The target was phosphatidylethanolamine-binding protein from Actinomycetota.

Target sequence: MPRRYTCEGENVSPPLAVNGVPTRTTSLALLLQDPDAPRGTFTHWMAWDIDPHTTHLTAGEHPTGAAEGRNGFGGTGYGGPCPPRGDHPHRYVLTVYAGDGRPDLAPTATPDDLLRALSGHTLATGTLTGRYGR

Starting nanobody sequence, numbered sequentially along the chain: QVQLQESGGGLVQAGGSLRLSCAASGSFTGKYLLTWYRQAPGKQREWVATMYWFGPTYYASSVEGRFTLSRDNAKNTVYLQMNSLKPEDTAVYYCNLFFNGKDYWGQGTQVTVSS

A model of the two together, with the target as the first chain:
Amino acid sequence: MPRRYTCEGENVSPPLAVNGVPTRTTSLALLLQDPDAPRGTFTHWMAWDIDPHTTHLTAGEHPTGAAEGRNGFGGTGYGGPCPPRGDHPHRYVLTVYAGDGRPDLAPTATPDDLLRALSGHTLATGTLTGRYGR
Amino acid sequence: QVQLQESGGGLVQAGGSLRLSCAASGSFTGKYLLTWYRQAPGKQREWVATMYWFGPTYYASSVEGRFTLSRDNAKNTVYLQMNSLKPEDTAVYYCNLFFNGKDYWGQGTQVTVSS
Repeated sequence: MPRRYTCEGENVSPPLAVNGVPTRTTSLALLLQDPDAPRGTFTHWMAWDIDPHTTHLTAGEHPTGAAEGRNGFGGTGYGGPCPPRGDHPHRYVLTVYAGDGRPDLAPTATPDDLLRALSGHTLATGTLTGRYGR
Repeated sequence: QVQLQESGGGLVQAGGSLRLSCAASGSFTGKYLLTWYRQAPGKQREWVATMYWFGPTYYASSVEGRFTLSRDNAKNTVYLQMNSLKPEDTAVYYCNLFFNGKDYWGQGTQVTVSS
């Protein structure tokens, strides 16, 4: 994970390329989580209702038409890696979901709410893992 | 501390319109979400619409195309314009502000849509 996308840099969402989206897909969702956080899995970025034809997101882009949910920092949208100093590098796992329905979730939804809404409606997933330590 | 006060509810015939207001007291510059929820008798509270601090708005599928959010920054007020109202829109409407990791709630305003 480049420093630019972390609390030690500009703290903006990284660029993302999306490929292999099934033709029946009506929306995309994404979830960026740190499973190595001291108090259990920490959510850095959650978004849904992303245009299924999206092939790229640029750095810091709010996906057009999409909802962005609460992050673990008490904010909304992207909050970059900020692991405790001296810890081993943490994993930052980004998962993109291709869905055949609209989740119809409030922006106050939790990651569990998103996953429940996607249950039975997920056509494909893609996962990317970055690491960051300070 | 932020306090919210809803207004603009009332009785209206099906097909009619109402504009709800959520007036906020206090200072909350920065990143916030303002959300309308509603609760009909015997039902769970449901999400209606949300406005992000930088302008984008999002609507529940049941109201999309009929309801519109807008904001008057001078009055520190967010409005919910409700058009083409249906009896199933009957509920108490609540505004919620999410700011600095905290949720603030108004007291609610009753909307009743008769057929």

All structures and effects described here were computed rather than measured, and real binding may differ.

The first step was L33→T in the binder's CDR1, after which the model showed a gain in affinity over the starting design. With leucine, the nanobody could not be placed on the target with confidence. With threonine it took up a defined position, with T33 resting against target T76. A small, partly polar side chain probably suited this loop threonine better than a larger hydrocarbon did. The T33 variant became the incumbent.

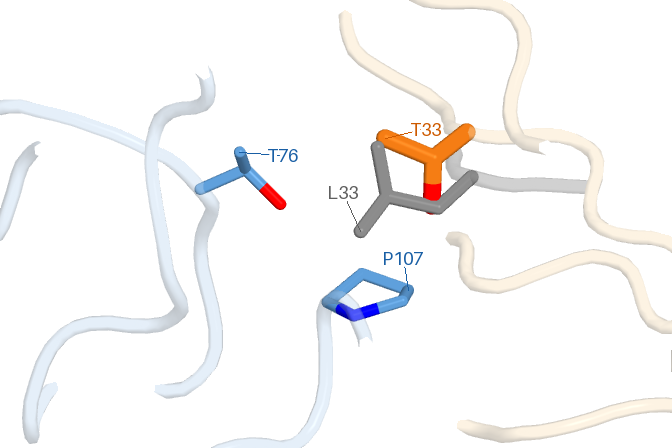
L33→T beside target T76 and P107, with the old side chain in gray, the new one in orange and target residues in blue. The close-ups each come from a single predicted structure, whose polar contacts are dashed; a bond that most other predictions lack is treated as absent in the text.

Relative to the incumbent, D103→E in CDR3 greatly weakened the predicted association with the target. Binder D103 had formed a salt bridge with target R70, whereas the glutamate variant had no reliable placement. Glutamate keeps the negative charge but carries it one methylene farther out, so the reach of the side chain appeared to matter, and charge alone was not enough. D103 was kept.

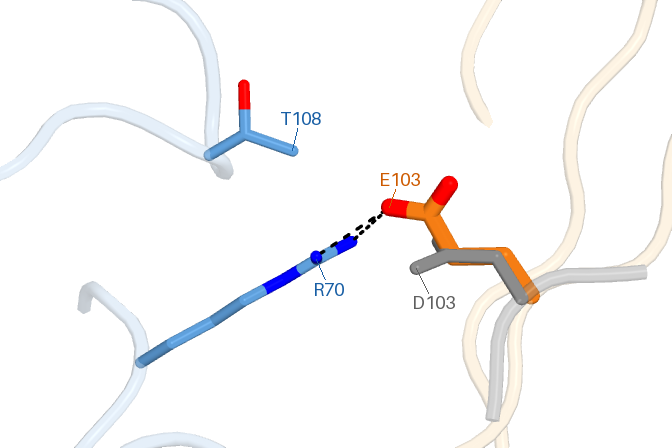
D103→E with target R70 and T108.

The next substitution, Y52→W in CDR2, sharply lowered the computed affinity. Binder Y52 had lain against target A67, E68 and T76 and hydrogen-bonded to the backbone of E68. With tryptophan, the model no longer settled on a complex. The indole may have been too broad for the space between these loop residues, and the tyrosine stayed.

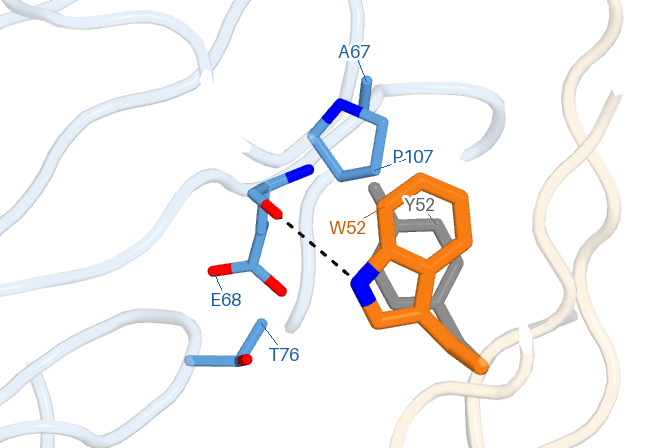
Y52→W among target A67, E68, T76 and P107.

The affinity conferred by D103→Y was predicted to trail that of the incumbent by a wide margin. The substitution removed the CDR3 carboxylate that had paired with target R70, and the binder's position became uncertain. A bulky, neutral ring was presumably a poor replacement for a short acid next to that arginine. The incumbent stood.

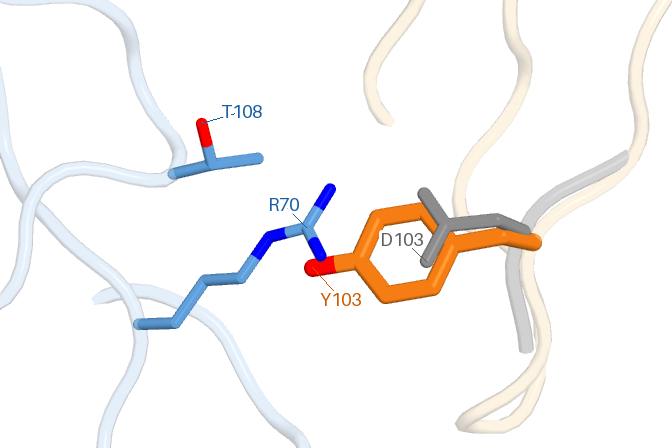
D103→Y laid onto the earlier design's pose, near target R70 and T108.

There was reason to expect that F54→D in CDR2 made binding neither appreciably stronger nor weaker. Binder F54 had leaned on target H62, while aspartate found no lasting partner. Binder W53 also left H62, but Y52 and P56 of the same loop came into contact with it. This exchange may have made up for the missing ring. With nothing gained, F54 remained.

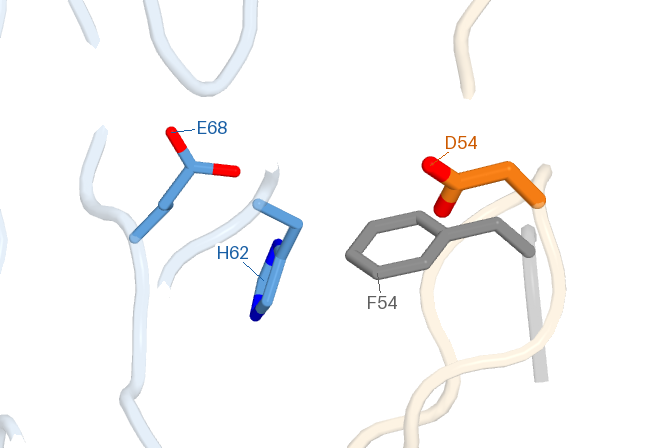
F54→D beside target H62 and E68.

With T33→P and Y52→R applied together, modelled binding was greatly reduced. Both original binder residues had touched target T76, and Y52 had also engaged target A67 and E68. The variant gave no dependable complex. Proline may have distorted CDR1, or the flexible, charged arginine may have failed to replace a flat ring in CDR2, but the two effects could not be separated. Neither was adopted.

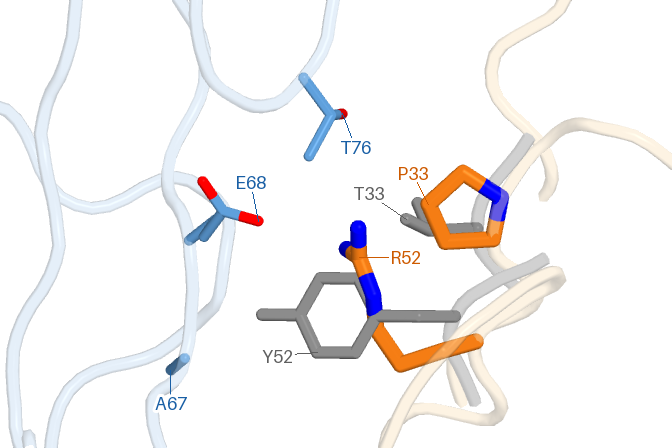
Y52→R and T33→P laid onto the earlier design's pose, with target A67, E68 and T76.

After Y58→W in CDR2 and F98→D in CDR3, the binder showed a large loss in predicted affinity and could not be positioned with confidence. Binder Y58 had hydrogen-bonded to target D49 and packed against D49 and A67, while binder F98 had covered target R70, G74 and G75. The pair replaced a phenol with a larger ring at one site and a nonpolar face with a charge at the other. Either could have been responsible, and both were discarded.

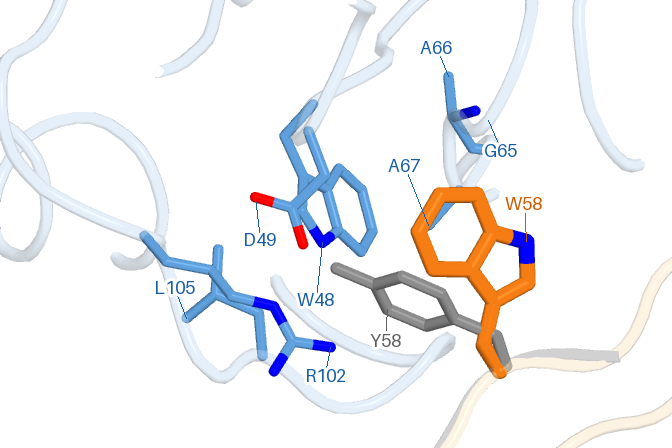
Y58→W laid onto the earlier design's pose, with target residues including D49, G65, A66 and A67.

Relative to the incumbent, F54→W strengthened the predicted association. Phenylalanine had reached only target H62, whereas tryptophan spanned H62, E68 and T76. The neighboring binder W53 withdrew from H62 and T76, and binder T33 gained a hydrogen bond to T76. The larger ring seemed to help by bridging target residues that phenylalanine could not reach at once. The design carrying T33 and W54 became the incumbent.

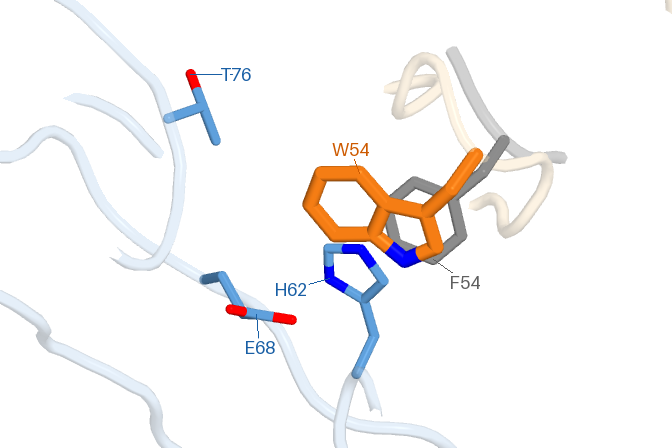
F54→W with target H62, E68 and T76.

The following step, N100→Y in CDR3, markedly weakened the computed affinity. Old and new side chains alike only grazed target G74, so the local contacts did not explain the result. Elsewhere, the backbone of binder Y59 lost its hydrogen bond to target R102, which might have reflected an indirect disturbance. N100 was retained.

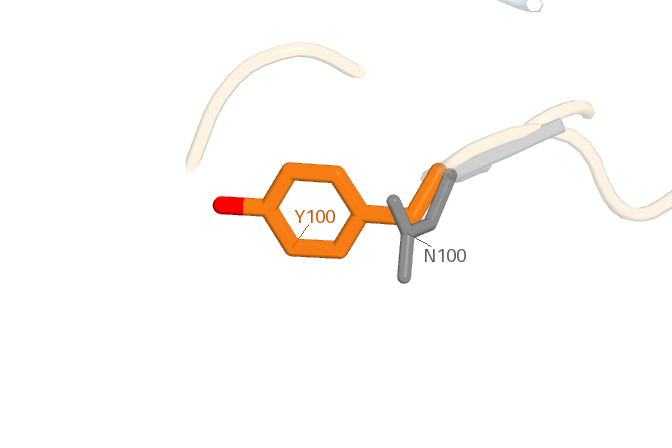
N100→Y, with no target residue close enough to be drawn.

The predicted affinity conferred by the reversion T33→L trailed that of the incumbent. Leucine packed against target T76 and P107 but could not supply threonine's hydrogen bond to T76. Binder W53 replaced W54 against T76, and a backbone hydrogen bond between binder G101 and target G74 disappeared. As in the first step, the smaller, hydroxyl-bearing residue appeared to fit better, and T33 stayed.

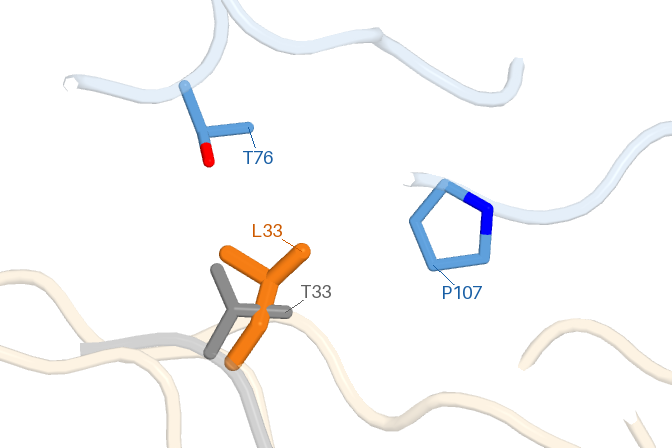
T33→L beside target T76 and P107.

There was reason to expect that T35→K in CDR1, combined with Y52→G, made binding much weaker. Binder T35 had only brushed target P107, while Y52 had been seated against target A67, E68 and T76. No trustworthy complex emerged for the variant. Removing the ring could have left a gap, and the long lysine could have crowded the interface, but neither was tested alone. The incumbent was unchanged.

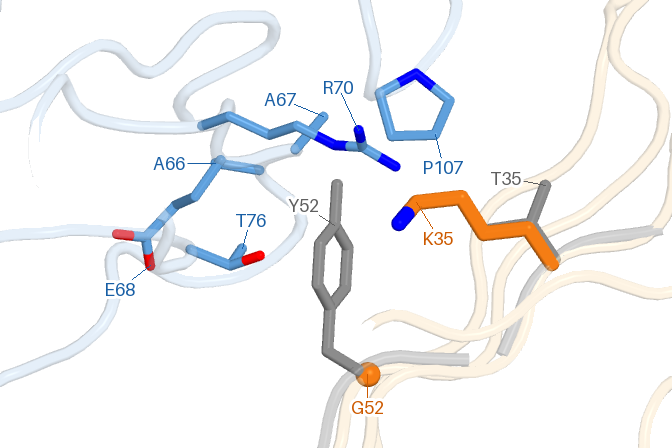
Y52→G and T35→K laid onto the earlier design's pose, with target residues including A67, E68, T76 and P107.

With F98→D applied by itself, predicted binding was severely reduced. The ring that had covered target R70, G74 and G75 was gone, and so was any well-defined placement of the binder. Although an acid might seem a natural partner for R70, this arginine and glycine surface apparently favored a side chain large enough to lie across it. F98→D could thus have accounted for the earlier loss with Y58→W, whose own effect remained unknown. F98 was kept.

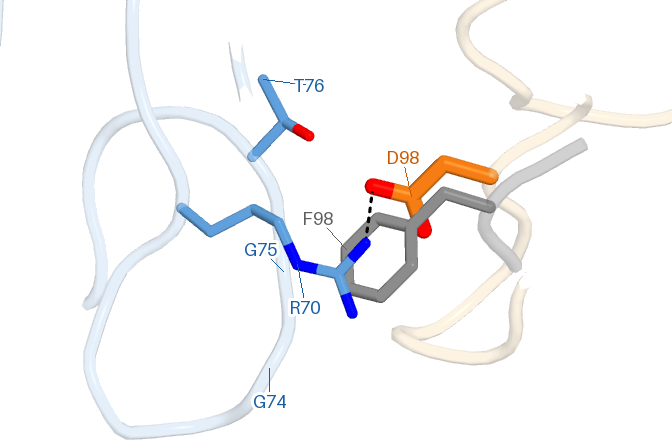
F98→D with target R70, G74, G75 and T76.

After D103→S, the binder showed a loss in modelled affinity relative to the incumbent. The salt bridge to target R70 gave way to a hydrogen bond with the backbone of target G74, and the nanobody shifted. Its framework residue W47 traded target L105 for T108, its Y52 traded target T76 for P107, and its T33 touched T76 without the hydrogen bond. The short acid therefore seemed to help hold the binder in register, and it was retained.

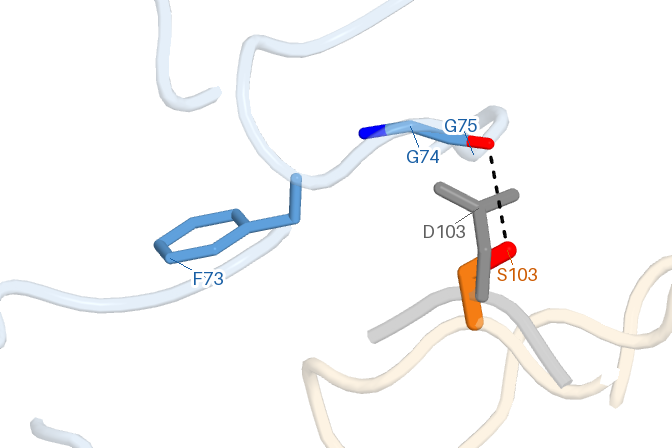
D103→S with target F73, G74 and G75, the old binder laid onto the new pose.

Relative to the incumbent, Y59→H in CDR2 together with F98→Q weakened the computed association. Binder residue 59 still bonded to target R102 through its backbone. Glutamine at binder position 98 stayed against target R70 and hydrogen-bonded to R70, T76 and the G74 backbone, but no longer packed over G74 and G75. The salt bridge from binder E64 to target R102 was lost, as was the backbone bond from binder G101 to G74. The new polar contacts apparently did not repay these losses, although neither substitution could be singled out. Both were dropped.

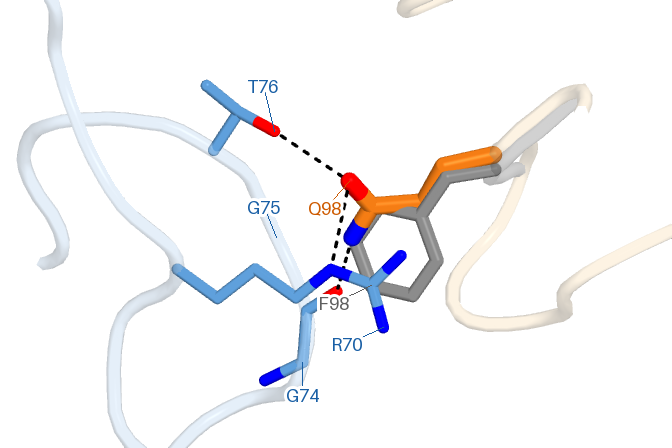
F98→Q with target R70, G74, G75 and T76.

The substitution Y52→F left the predicted affinity about as it was. Phenylalanine gave up target E68, including the backbone hydrogen bond, but kept A67 and T76 and added P107. Binder W53 meanwhile gained contact with target H62 and a hydrogen bond to the T76 backbone. The ring thus appeared to matter more than its hydroxyl, whose loss the new contacts may have offset. Y52 remained in the incumbent.

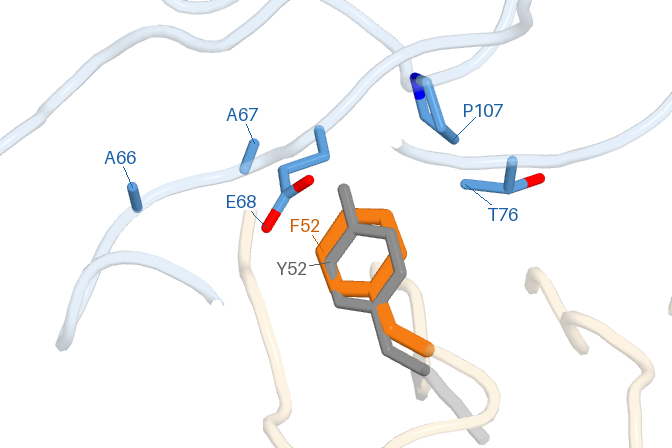
Y52→F among target A66, A67, E68, T76 and P107.

The modelled affinity conferred by W54→N and Y58→K, both in CDR2, roughly equalled that of the incumbent. Asparagine scarcely reached target H62, where tryptophan had spanned H62, E68 and T76. Lysine formed a salt bridge with target D49, hydrogen-bonded to the backbone of target G65 and ran alongside A66 and A67. A gain at one position may have cancelled a loss at the other, though both could have been nearly neutral. The pair was not carried forward.

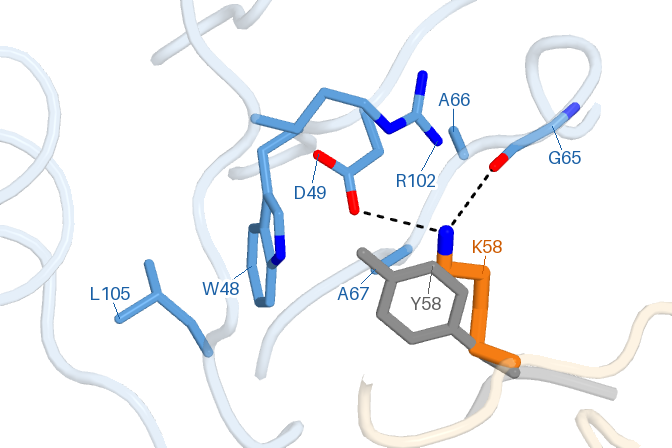
Y58→K with target residues including D49, G65, A66 and A67.

There was reason to expect that Y58→K paired with F98→Y made binding much stronger. With W54 still in place, binder K58 again replaced tyrosine's hydrogen bond to target D49 with a salt bridge, bonded to the G65 backbone and lay along A66 and A67. Binder Y98 kept a ring against target R70 and G74, leaving G75 but adding a hydrogen bond to the G74 backbone. Binder W53 regained target T76. Against this, binder T33 and Y59 lost their hydrogen bonds to target T76 and R102, respectively, and binder Y52 no longer packed against target E68. Each substitution combined packing with a new polar interaction, which plausibly explained the gain, but their shares were not isolated. This design became the incumbent.

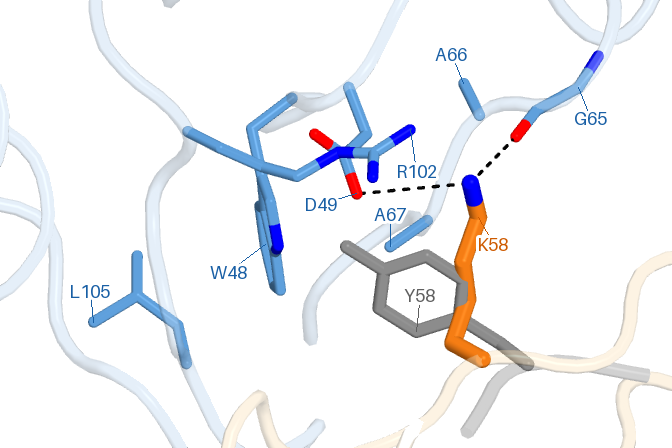
Y58→K among target W48, D49, G65, A66, A67, R102 and L105.

With Y52→L applied, binding was predicted to be reduced. Tyrosine had rested on target A67 and T76 and bonded to the E68 backbone, whereas leucine only skimmed these residues and A66. Binder W53 moved from target T76 to H62. A branched aliphatic group seemed unable to fill the space as a flat ring did, and Y52 was kept.

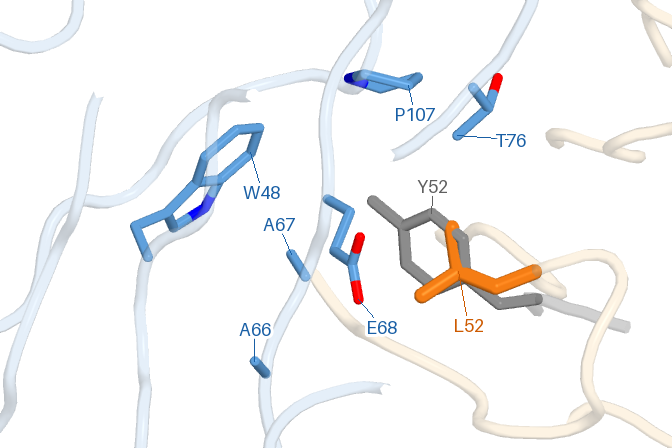
Y52→L with target residues including A66, A67, E68 and T76.

The best design overall carried L33→T, F54→W, Y58→K and F98→Y. It had a confidently modelled interface and was predicted to bind far better than the starting nanobody.

Final sequence: QVQLQESGGGLVQAGGSLRLSCAASGSFTGKYTLTWYRQAPGKQREWVATMYWWGPTKYASSVEGRFTLSRDNAKNTVYLQMNSLKPEDTAVYYCNLYFNGKDYWGQGTQVTVSS

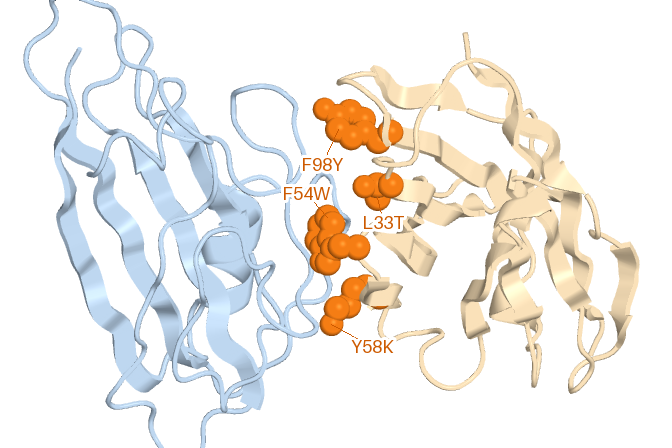
The final complex, with the target in pale blue, the binder in pale orange and the side chains that differ from the start as orange spheres.

On this loop-built site, the predictions favored a binder that combined aromatic packing with well-placed charges. In CDR2, they favored tyrosine or phenylalanine at position 52 against target A67 and T76, and tryptophan at 54 across target H62, E68 and T76. Lysine at binder position 58, facing target D49, and tyrosine at 98, lying on target R70 and G74, were favored as a pair. Binder position 103 called for aspartate opposite R70, and position 33 for threonine over leucine. The rest of the interface came from binder W53 on target T76, binder T35 and T50 on target P107, and the framework, where W47 covered target L105 to P107, S61 bonded to target D104 and E64 paired with target R102.

The predictions disfavored tryptophan or leucine at binder position 52, aspartate at 98, tyrosine at 100, and lengthening or neutralizing the acid at 103. Paired substitutions that removed the ring at 52 or 98 also fared poorly, even when the replacement made new hydrogen bonds.